# Designing a helical minibinder against an ArsR/SmtB family transcription factor

The chemical problem at this site is how to cover a long, mostly greasy surface that has charged side chains and backbone polar groups along its edges. A binder has to bury leucines, valines and phenylalanines without stranding those polar groups. The target is a bacterial ArsR/SmtB family transcription factor, and the binder has 91 residues and approaches it with two helices.

Target sequence: MDIISALSAFNALSQETRLGIFRLLVEHGMEGAAAGVLSDTLDIPHNTLSFHLSHLSQAGLVTSQRDGRRIIYKANLDAMQSLVGF

Starting binder: GPASWAARRRRRLEERLREQIARLRRKVIKYIMKDLPPDSDNENELRFYIMMARAYLKVVPDIDPERAERIERRIREAERRLRELRRERRS

Every structure and outcome here is an in silico prediction, with nothing measured. A script chooses the mutations, always in the binder, and each trial is built on and compared with the current lead.

## Trial 1: L24->H + Y31->Q

On the binder's first helix, L24 packs on target F10 and Y31 on target L19. The pair is predicted to be helpful and becomes the current lead.

H24 and Q31 keep those contacts, although binder D35 loses its salt bridge and hydrogen bond to target R23. Polar side chains may suit these edge positions, but the contacts don't explain the gain.

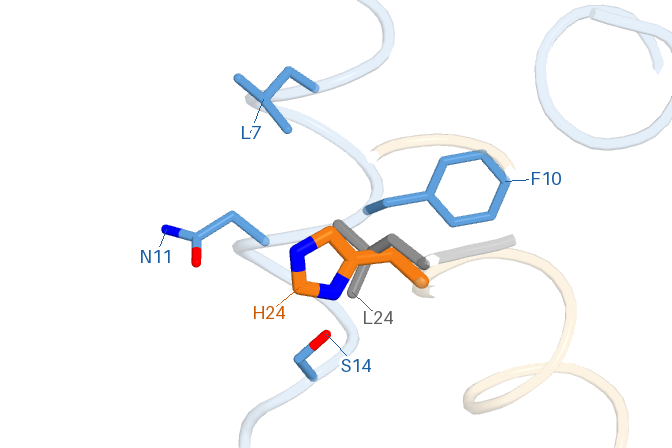
L24->H beside target F10, N11 and S14, with the old side chain gray, the new one orange and target residues blue. Here and below, any dashes link polar atoms that lie close in one sampled model; the text counts only contacts that most of the models share.

## Trial 2: N42->H + E45->M + F48->L + M52->F

Binder loop residue N42 hydrogen-bonds to the backbone of target E27. On the second helix, E45 touches target V26 and the like-charged E27, F48 covers target F22, V26 and L77, and M52 meets target M80 and V84.

Computed binding goes down sharply. No reliable pose emerges, so the damage cannot be traced to any one mutation.

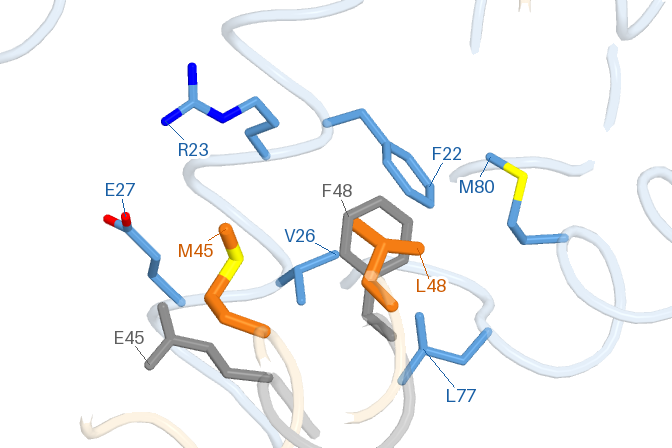
F48->L and E45->M near target F22, V26, E27 and L77.

## Trial 3: L17->I + R25->I + E45->R + A55->G

Binder L17 rests on target I3, while R25 packs on target F10 and hydrogen-bonds to the target backbone at V84 and F86. E45 sits by target E27, and A55 grazes target V84. This variant badly underperforms in silico.

R45 gains a salt bridge with target E27, but I17 nearly loses its contact. I25 still packs, yet its side chain cannot donate hydrogen bonds, a plausible cause of the drop.

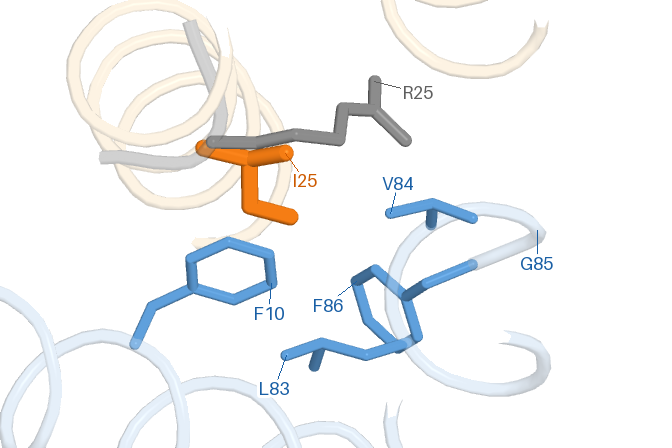
R25->I beside target F10, V84 and F86.

## Trial 4: I32->L + F48->L + D64->S

Binder I32 touches target L19, F48 lies on target F22, V26 and L77, and D64 is in a loop with no lasting target contact. Computed binding goes up, and all three are carried forward.

L32 reaches target R23 as well as L19, and binder D35 recovers its salt bridge to that arginine. L48 keeps target F22 and V26. Leucine's different branching at 32 may fit this patch better, though no mutation is tested alone.

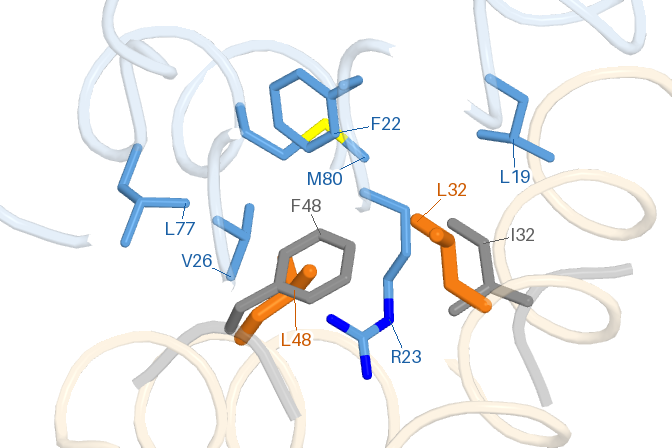
F48->L and I32->L among target L19, F22, R23 and V26.

## Trial 5: E14->L + R25->G

Binder E14 only brushes target I3, whereas R25 lies on target F10 and bonds to the backbone of target F86. The combination is predicted to be very harmful.

L14 stays marginal, and G25 loses the hydrogen bond and most of the packing. Position 25 is the likelier culprit, and glycine may also loosen the helix.

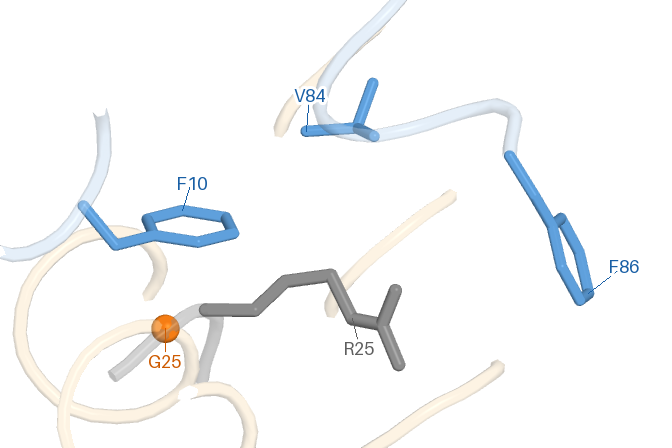
R25->G near target F10, V84 and F86.

## Trial 6: L17->I + I21->F + L32->A + M51->I

Binder L17 contacts target I3, and I21 nestles among target I3, L7, F10 and F86. L32 covers target L19 and R23, and M51 touches target M80 and Q81. Computed binding falls a long way.

I17 adds target I4 and F21 adds target A6, while I51 keeps only Q81 and A32 hardly reaches L19. Stripping the side chain at 32 or crowding position 21 could each outweigh the added contacts.

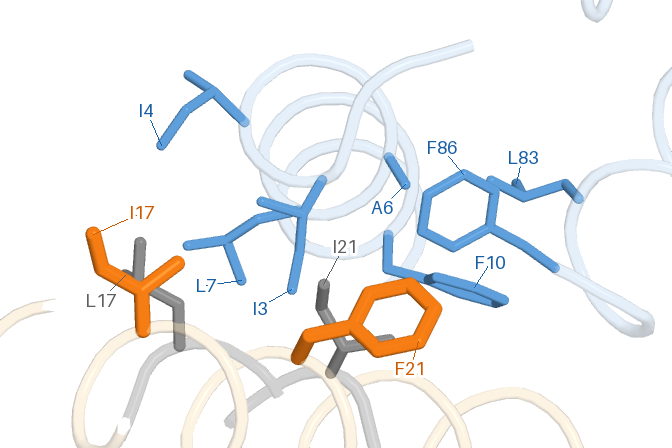
I21->F and L17->I against target I3, I4, A6, L7 and F10.

## Trial 7: Q20->W + N42->D

Binder Q20 packs on target L7, and N42 bonds to the backbone of target E27. In silico, the variant underperforms by a wide margin.

W20 spreads onto target F10 and N11, but binder H24 loses a hydrogen bond it makes to target S14 in the current lead. D42 loses its bond too. Aspartate lacks asparagine's donor group and brings negative charge toward a glutamate, so either mutation could be responsible.

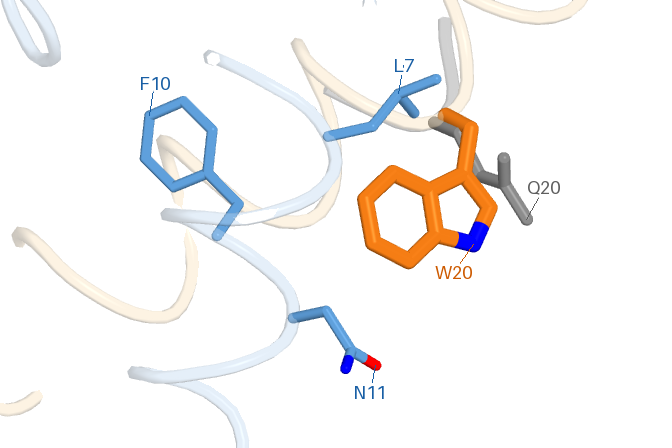
Q20->W beside target L7, F10 and N11.

## Trial 8: L17->W + K34->A + M51->I + K58->R

Binder L17 touches target I3 and M51 touches target M80 and Q81. Neither lysine holds a steady contact. This set outperforms the current lead in silico and replaces it.

W17 spans target I3, I4 and L7, I51 retains Q81, and R58 skims target V84 and G85. A34 makes no contact. Binder L48 and A55 gain packing on target L77 and V84, respectively. The gain may come from several small adjustments together.

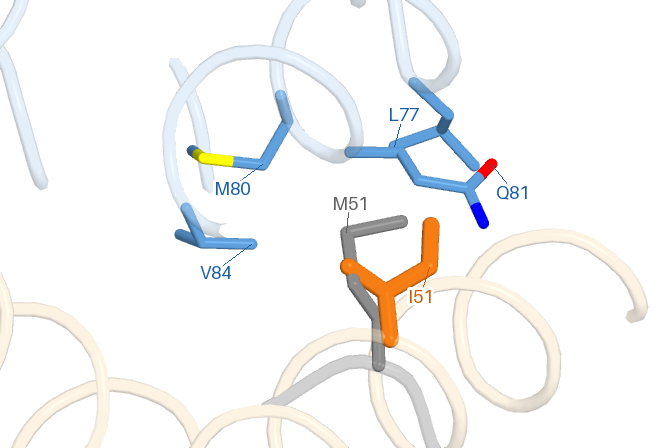
M51->I near target M80, Q81 and V84.

## Trial 9: W17->L + R25->A

Binder W17 covers target I3, I4 and L7. R25 packs on target F10 and V84 and bonds to the F86 backbone. The pair is predicted to be severely harmful.

L17 keeps only target I3, and A25 only target F10. Binder D35 also loses its salt bridge. Arginine's long stem and hydrogen-bonding tip again look important, although the smaller residue at 17 clouds this comparison.

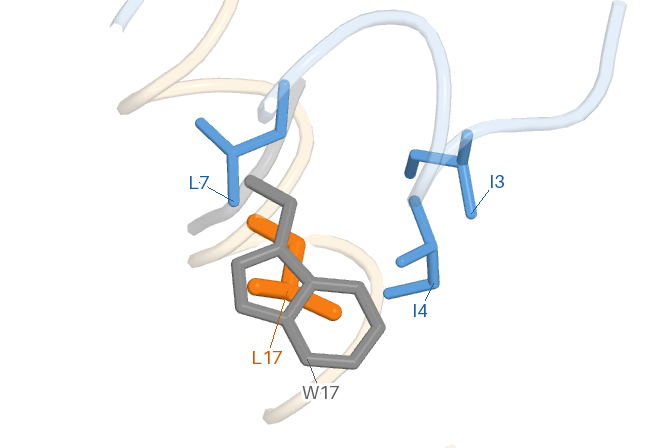
W17->L beside target I3, I4 and L7.

## Trial 10: H24->Y + R25->V + N44->S + I51->N

Binder H24 packs on target F10 and hydrogen-bonds to target N11 and S14, next to R25 and its backbone bond. N44 touches target V26, G29 and L77, and I51 touches target Q81.

Computed binding drops steeply, and the binder cannot be placed with confidence. Replacing two neighboring hydrogen-bonding residues is a reasonable suspect, but there are no new contacts to check.

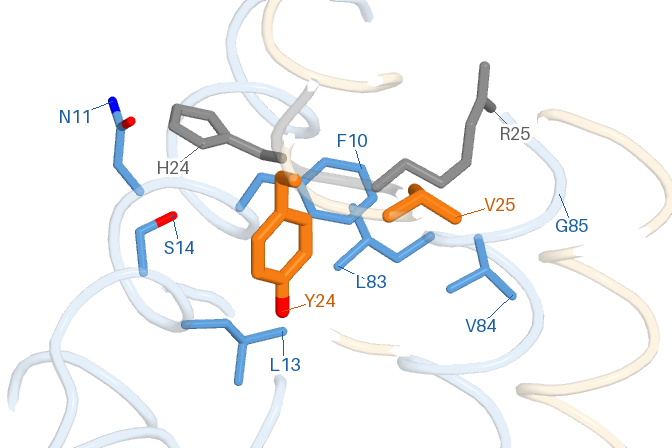
H24->Y and R25->V laid onto the earlier design's pose, near target F10, N11, S14 and V84.

## Trial 11: I51->Q + M52->L

Binder I51 rests on target Q81, and M52 on target M80 and V84. The double mutant underperforms in silico.

Q51 adds hydrogen bonds to target Q81 and the L77 backbone. L52, however, loses target M80 and scarcely meets V84, and binder L48 slips off target F22. Methionine's reach probably matters more here than the new polar bonds.

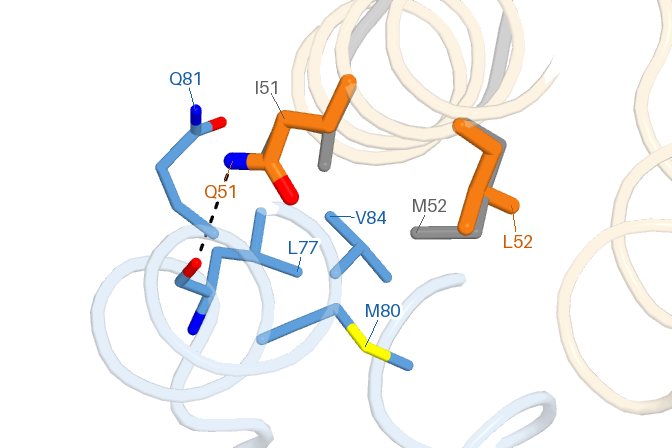
I51->Q and M52->L facing target L77, M80, Q81 and V84.

## Trial 12: Q20->L + Q31->H + D35->E

Binder Q20 contacts target L7, Q31 contacts target L19, and D35 makes a salt bridge and a backbone hydrogen bond with target R23. Computed binding goes down.

H31 keeps its contact, but L20 loses its own, and E35 retains only the hydrogen bond. The longer acid may misplace its charge, although trial 1 improved despite losing the same bridge.

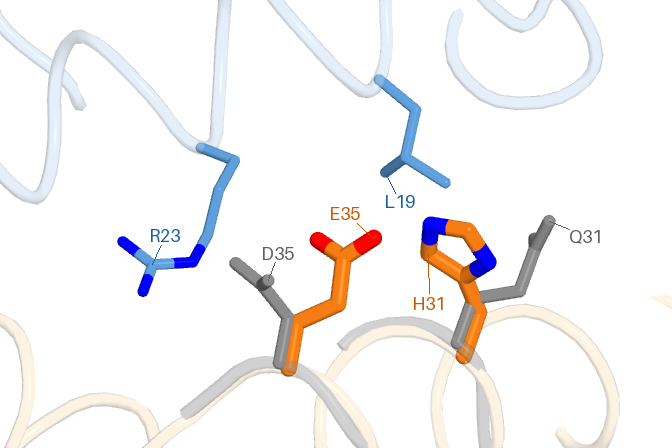
D35->E and Q31->H beside target L19 and R23.

## Trial 13: W17->L + N44->S

Binder W17 lies across target I3, I4 and L7, and N44 across target V26, G29 and L77. Together these mutations are predicted to be harmless, and the current lead stays.

L17 keeps just target I3 and S44 just target V26, so the lost contacts appear dispensable. This points to R25->A as the main cause of the drop in trial 9, and cautions against crediting W17 for trial 8.

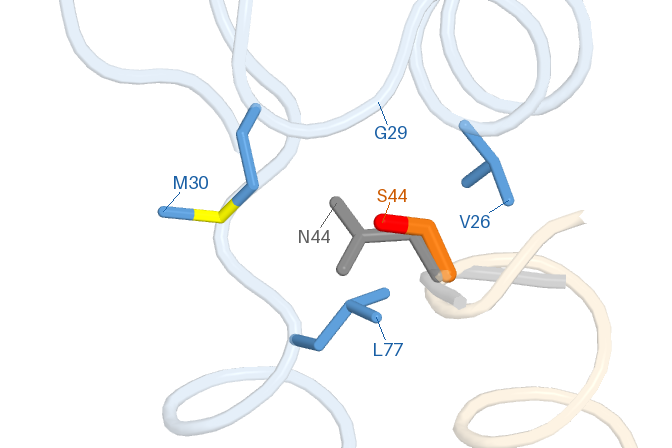
N44->S near target V26, G29 and L77.

## Trial 14: I21->A + N44->S

Binder I21 touches target I3, A6, L7, F10 and F86, while N44 touches target V26, G29 and L77. Computed binding is essentially unchanged, and neither mutation is kept.

A21 holds only target L7 and F10, and S44 only V26. Binder R25 gains a bond to the backbone of target V84, and binder I29 packs on that valine, which may compensate. Even a well-surrounded side chain can be replaceable.

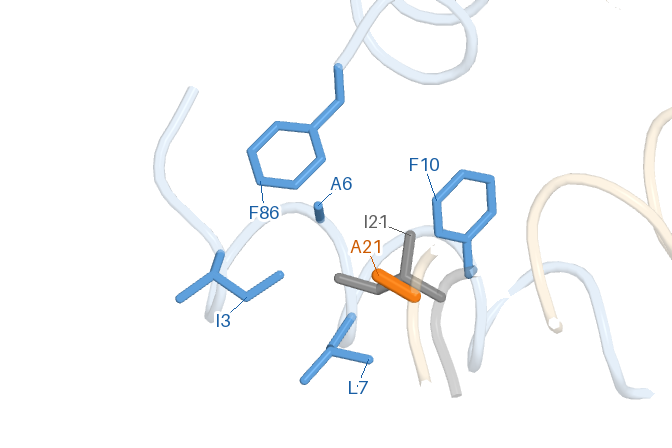
I21->A among target I3, A6, L7, F10 and F86.

## Trial 15: Q31->M + L32->F + A55->H

Binder Q31 meets target L19, L32 meets target L19 and R23, and A55 meets target V84. The trio is predicted to be harmful.

M31 extends over target S14, Q15 and E16, and H55 bonds to the V84 backbone. But F32 loses target L19, and binder D35 and L36 give up their salt bridge and packing with target R23. The bulkier side chains may disturb the fit around that arginine.

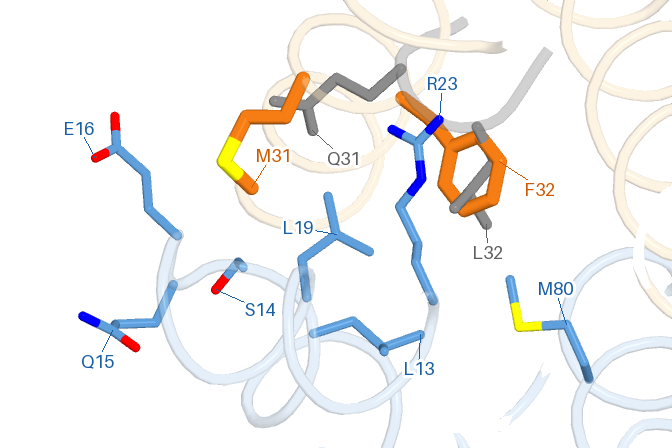
Q31->M and L32->F near target S14, Q15, E16, L19 and R23.

## Trial 16: N44->S + I51->N

Binder N44 packs on target V26, G29 and L77, and I51 on target Q81. The variant performs about as well as the current lead in silico and is not adopted.

S44 keeps target V26 and N51 keeps target Q81. Both positions seem to tolerate small polar residues, which shifts suspicion in trial 10 onto positions 24 and 25.

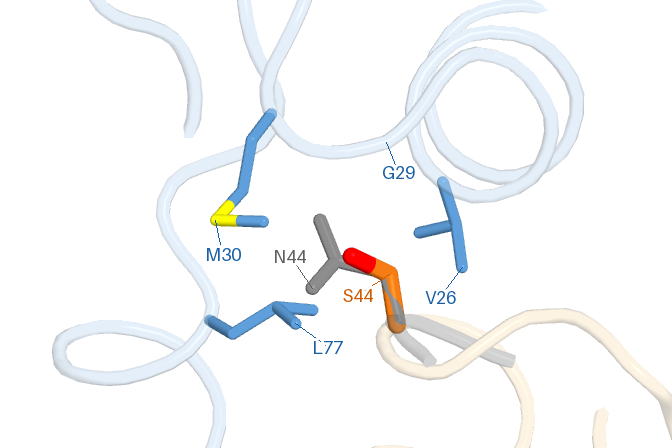
N44->S beside target V26, G29, M30 and L77.

## Trial 17: R25->A + N44->R + I51->F

Binder R25 engages target F10, V84 and F86, N44 touches target V26, G29 and L77, and I51 sits on target Q81. Computed binding goes down heavily.

R44 bonds to the backbone of target E27 while binder N42 loses that bond, and F51 packs on target M80, L83 and V84. A25 retains only target F10. Its missing hydrogen bond is the likeliest explanation, consistent with every other replacement at 25.

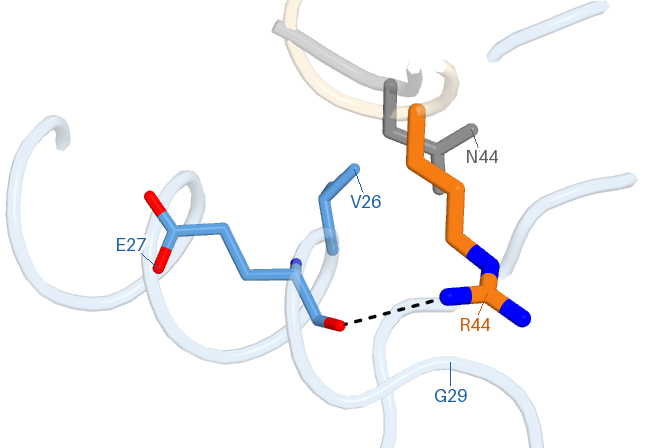
N44->R near target V26, E27 and G29, with the old binder laid onto the new pose.

## Trial 18: Q31->G + L32->R

Binder Q31 and L32 both pack on target L19, and L32 also reaches target R23. This pair is predicted to be highly harmful.

No trustworthy pose results. Glycine probably removes packing and weakens the helix, while arginine would put positive charge beside target L19 and R23, but the two effects cannot be separated.

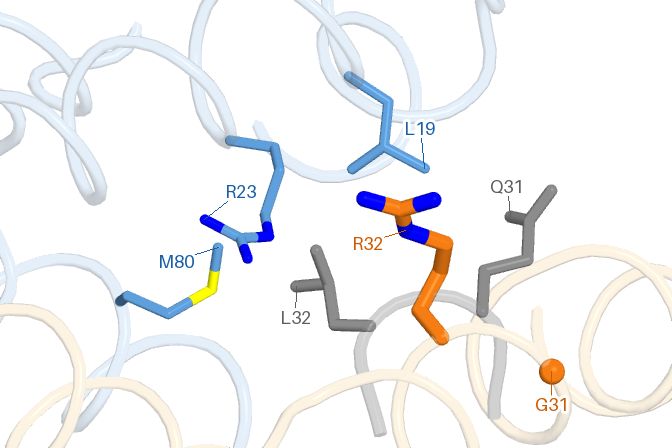
L32->R and Q31->G laid onto the earlier design's pose, near target L19 and R23.

## What this target wants from a binder

The best design is the one from trial 8, which also carries the mutations from trials 1 and 4. Its computed binding is far better than the starting design's, and its interface is modelled with confidence.

Final binder: GPASWAARRRRRLEERWREQIARHRRKVIKQLMADLPPDSDNENELRLYIIMARAYLRVVPDISPERAERIERRIREAERRLRELRRERRS

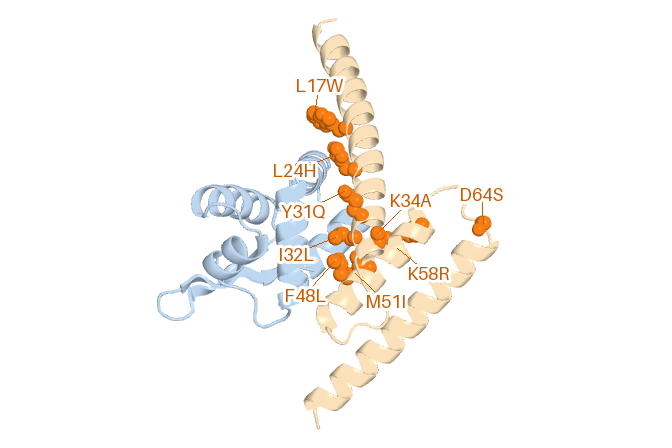
The final complex, with the target pale blue, the binder pale orange and side chains that differ from the start as orange spheres.

The predictions most clearly favor arginine at binder position 25, packing on target F10 and V84 and bonding to the F86 backbone. Every variant without it fares far worse, though each carries other mutations. Next to it, binder H24 offers a polar ring to target N11 and S14.

With less certainty, they favor leucine at binder 32 against target L19 and R23, aspartate at 35 to pair with that arginine, and asparagine at 42 for the target E27 backbone. On the second helix, binder L48 covers target F22, V26 and L77, and the long, flexible M52 reaches target M80 and V84. Binder positions 17, 21, 44 and 51 accept smaller side chains.

The predictions argue against removing the backbone hydrogen-bond donors, putting glycine in the contact helices, or making position 32 tiny, aromatic or positive. They also discourage adding bulk just to gain contacts, since several variants touch new target residues and still lose computed binding.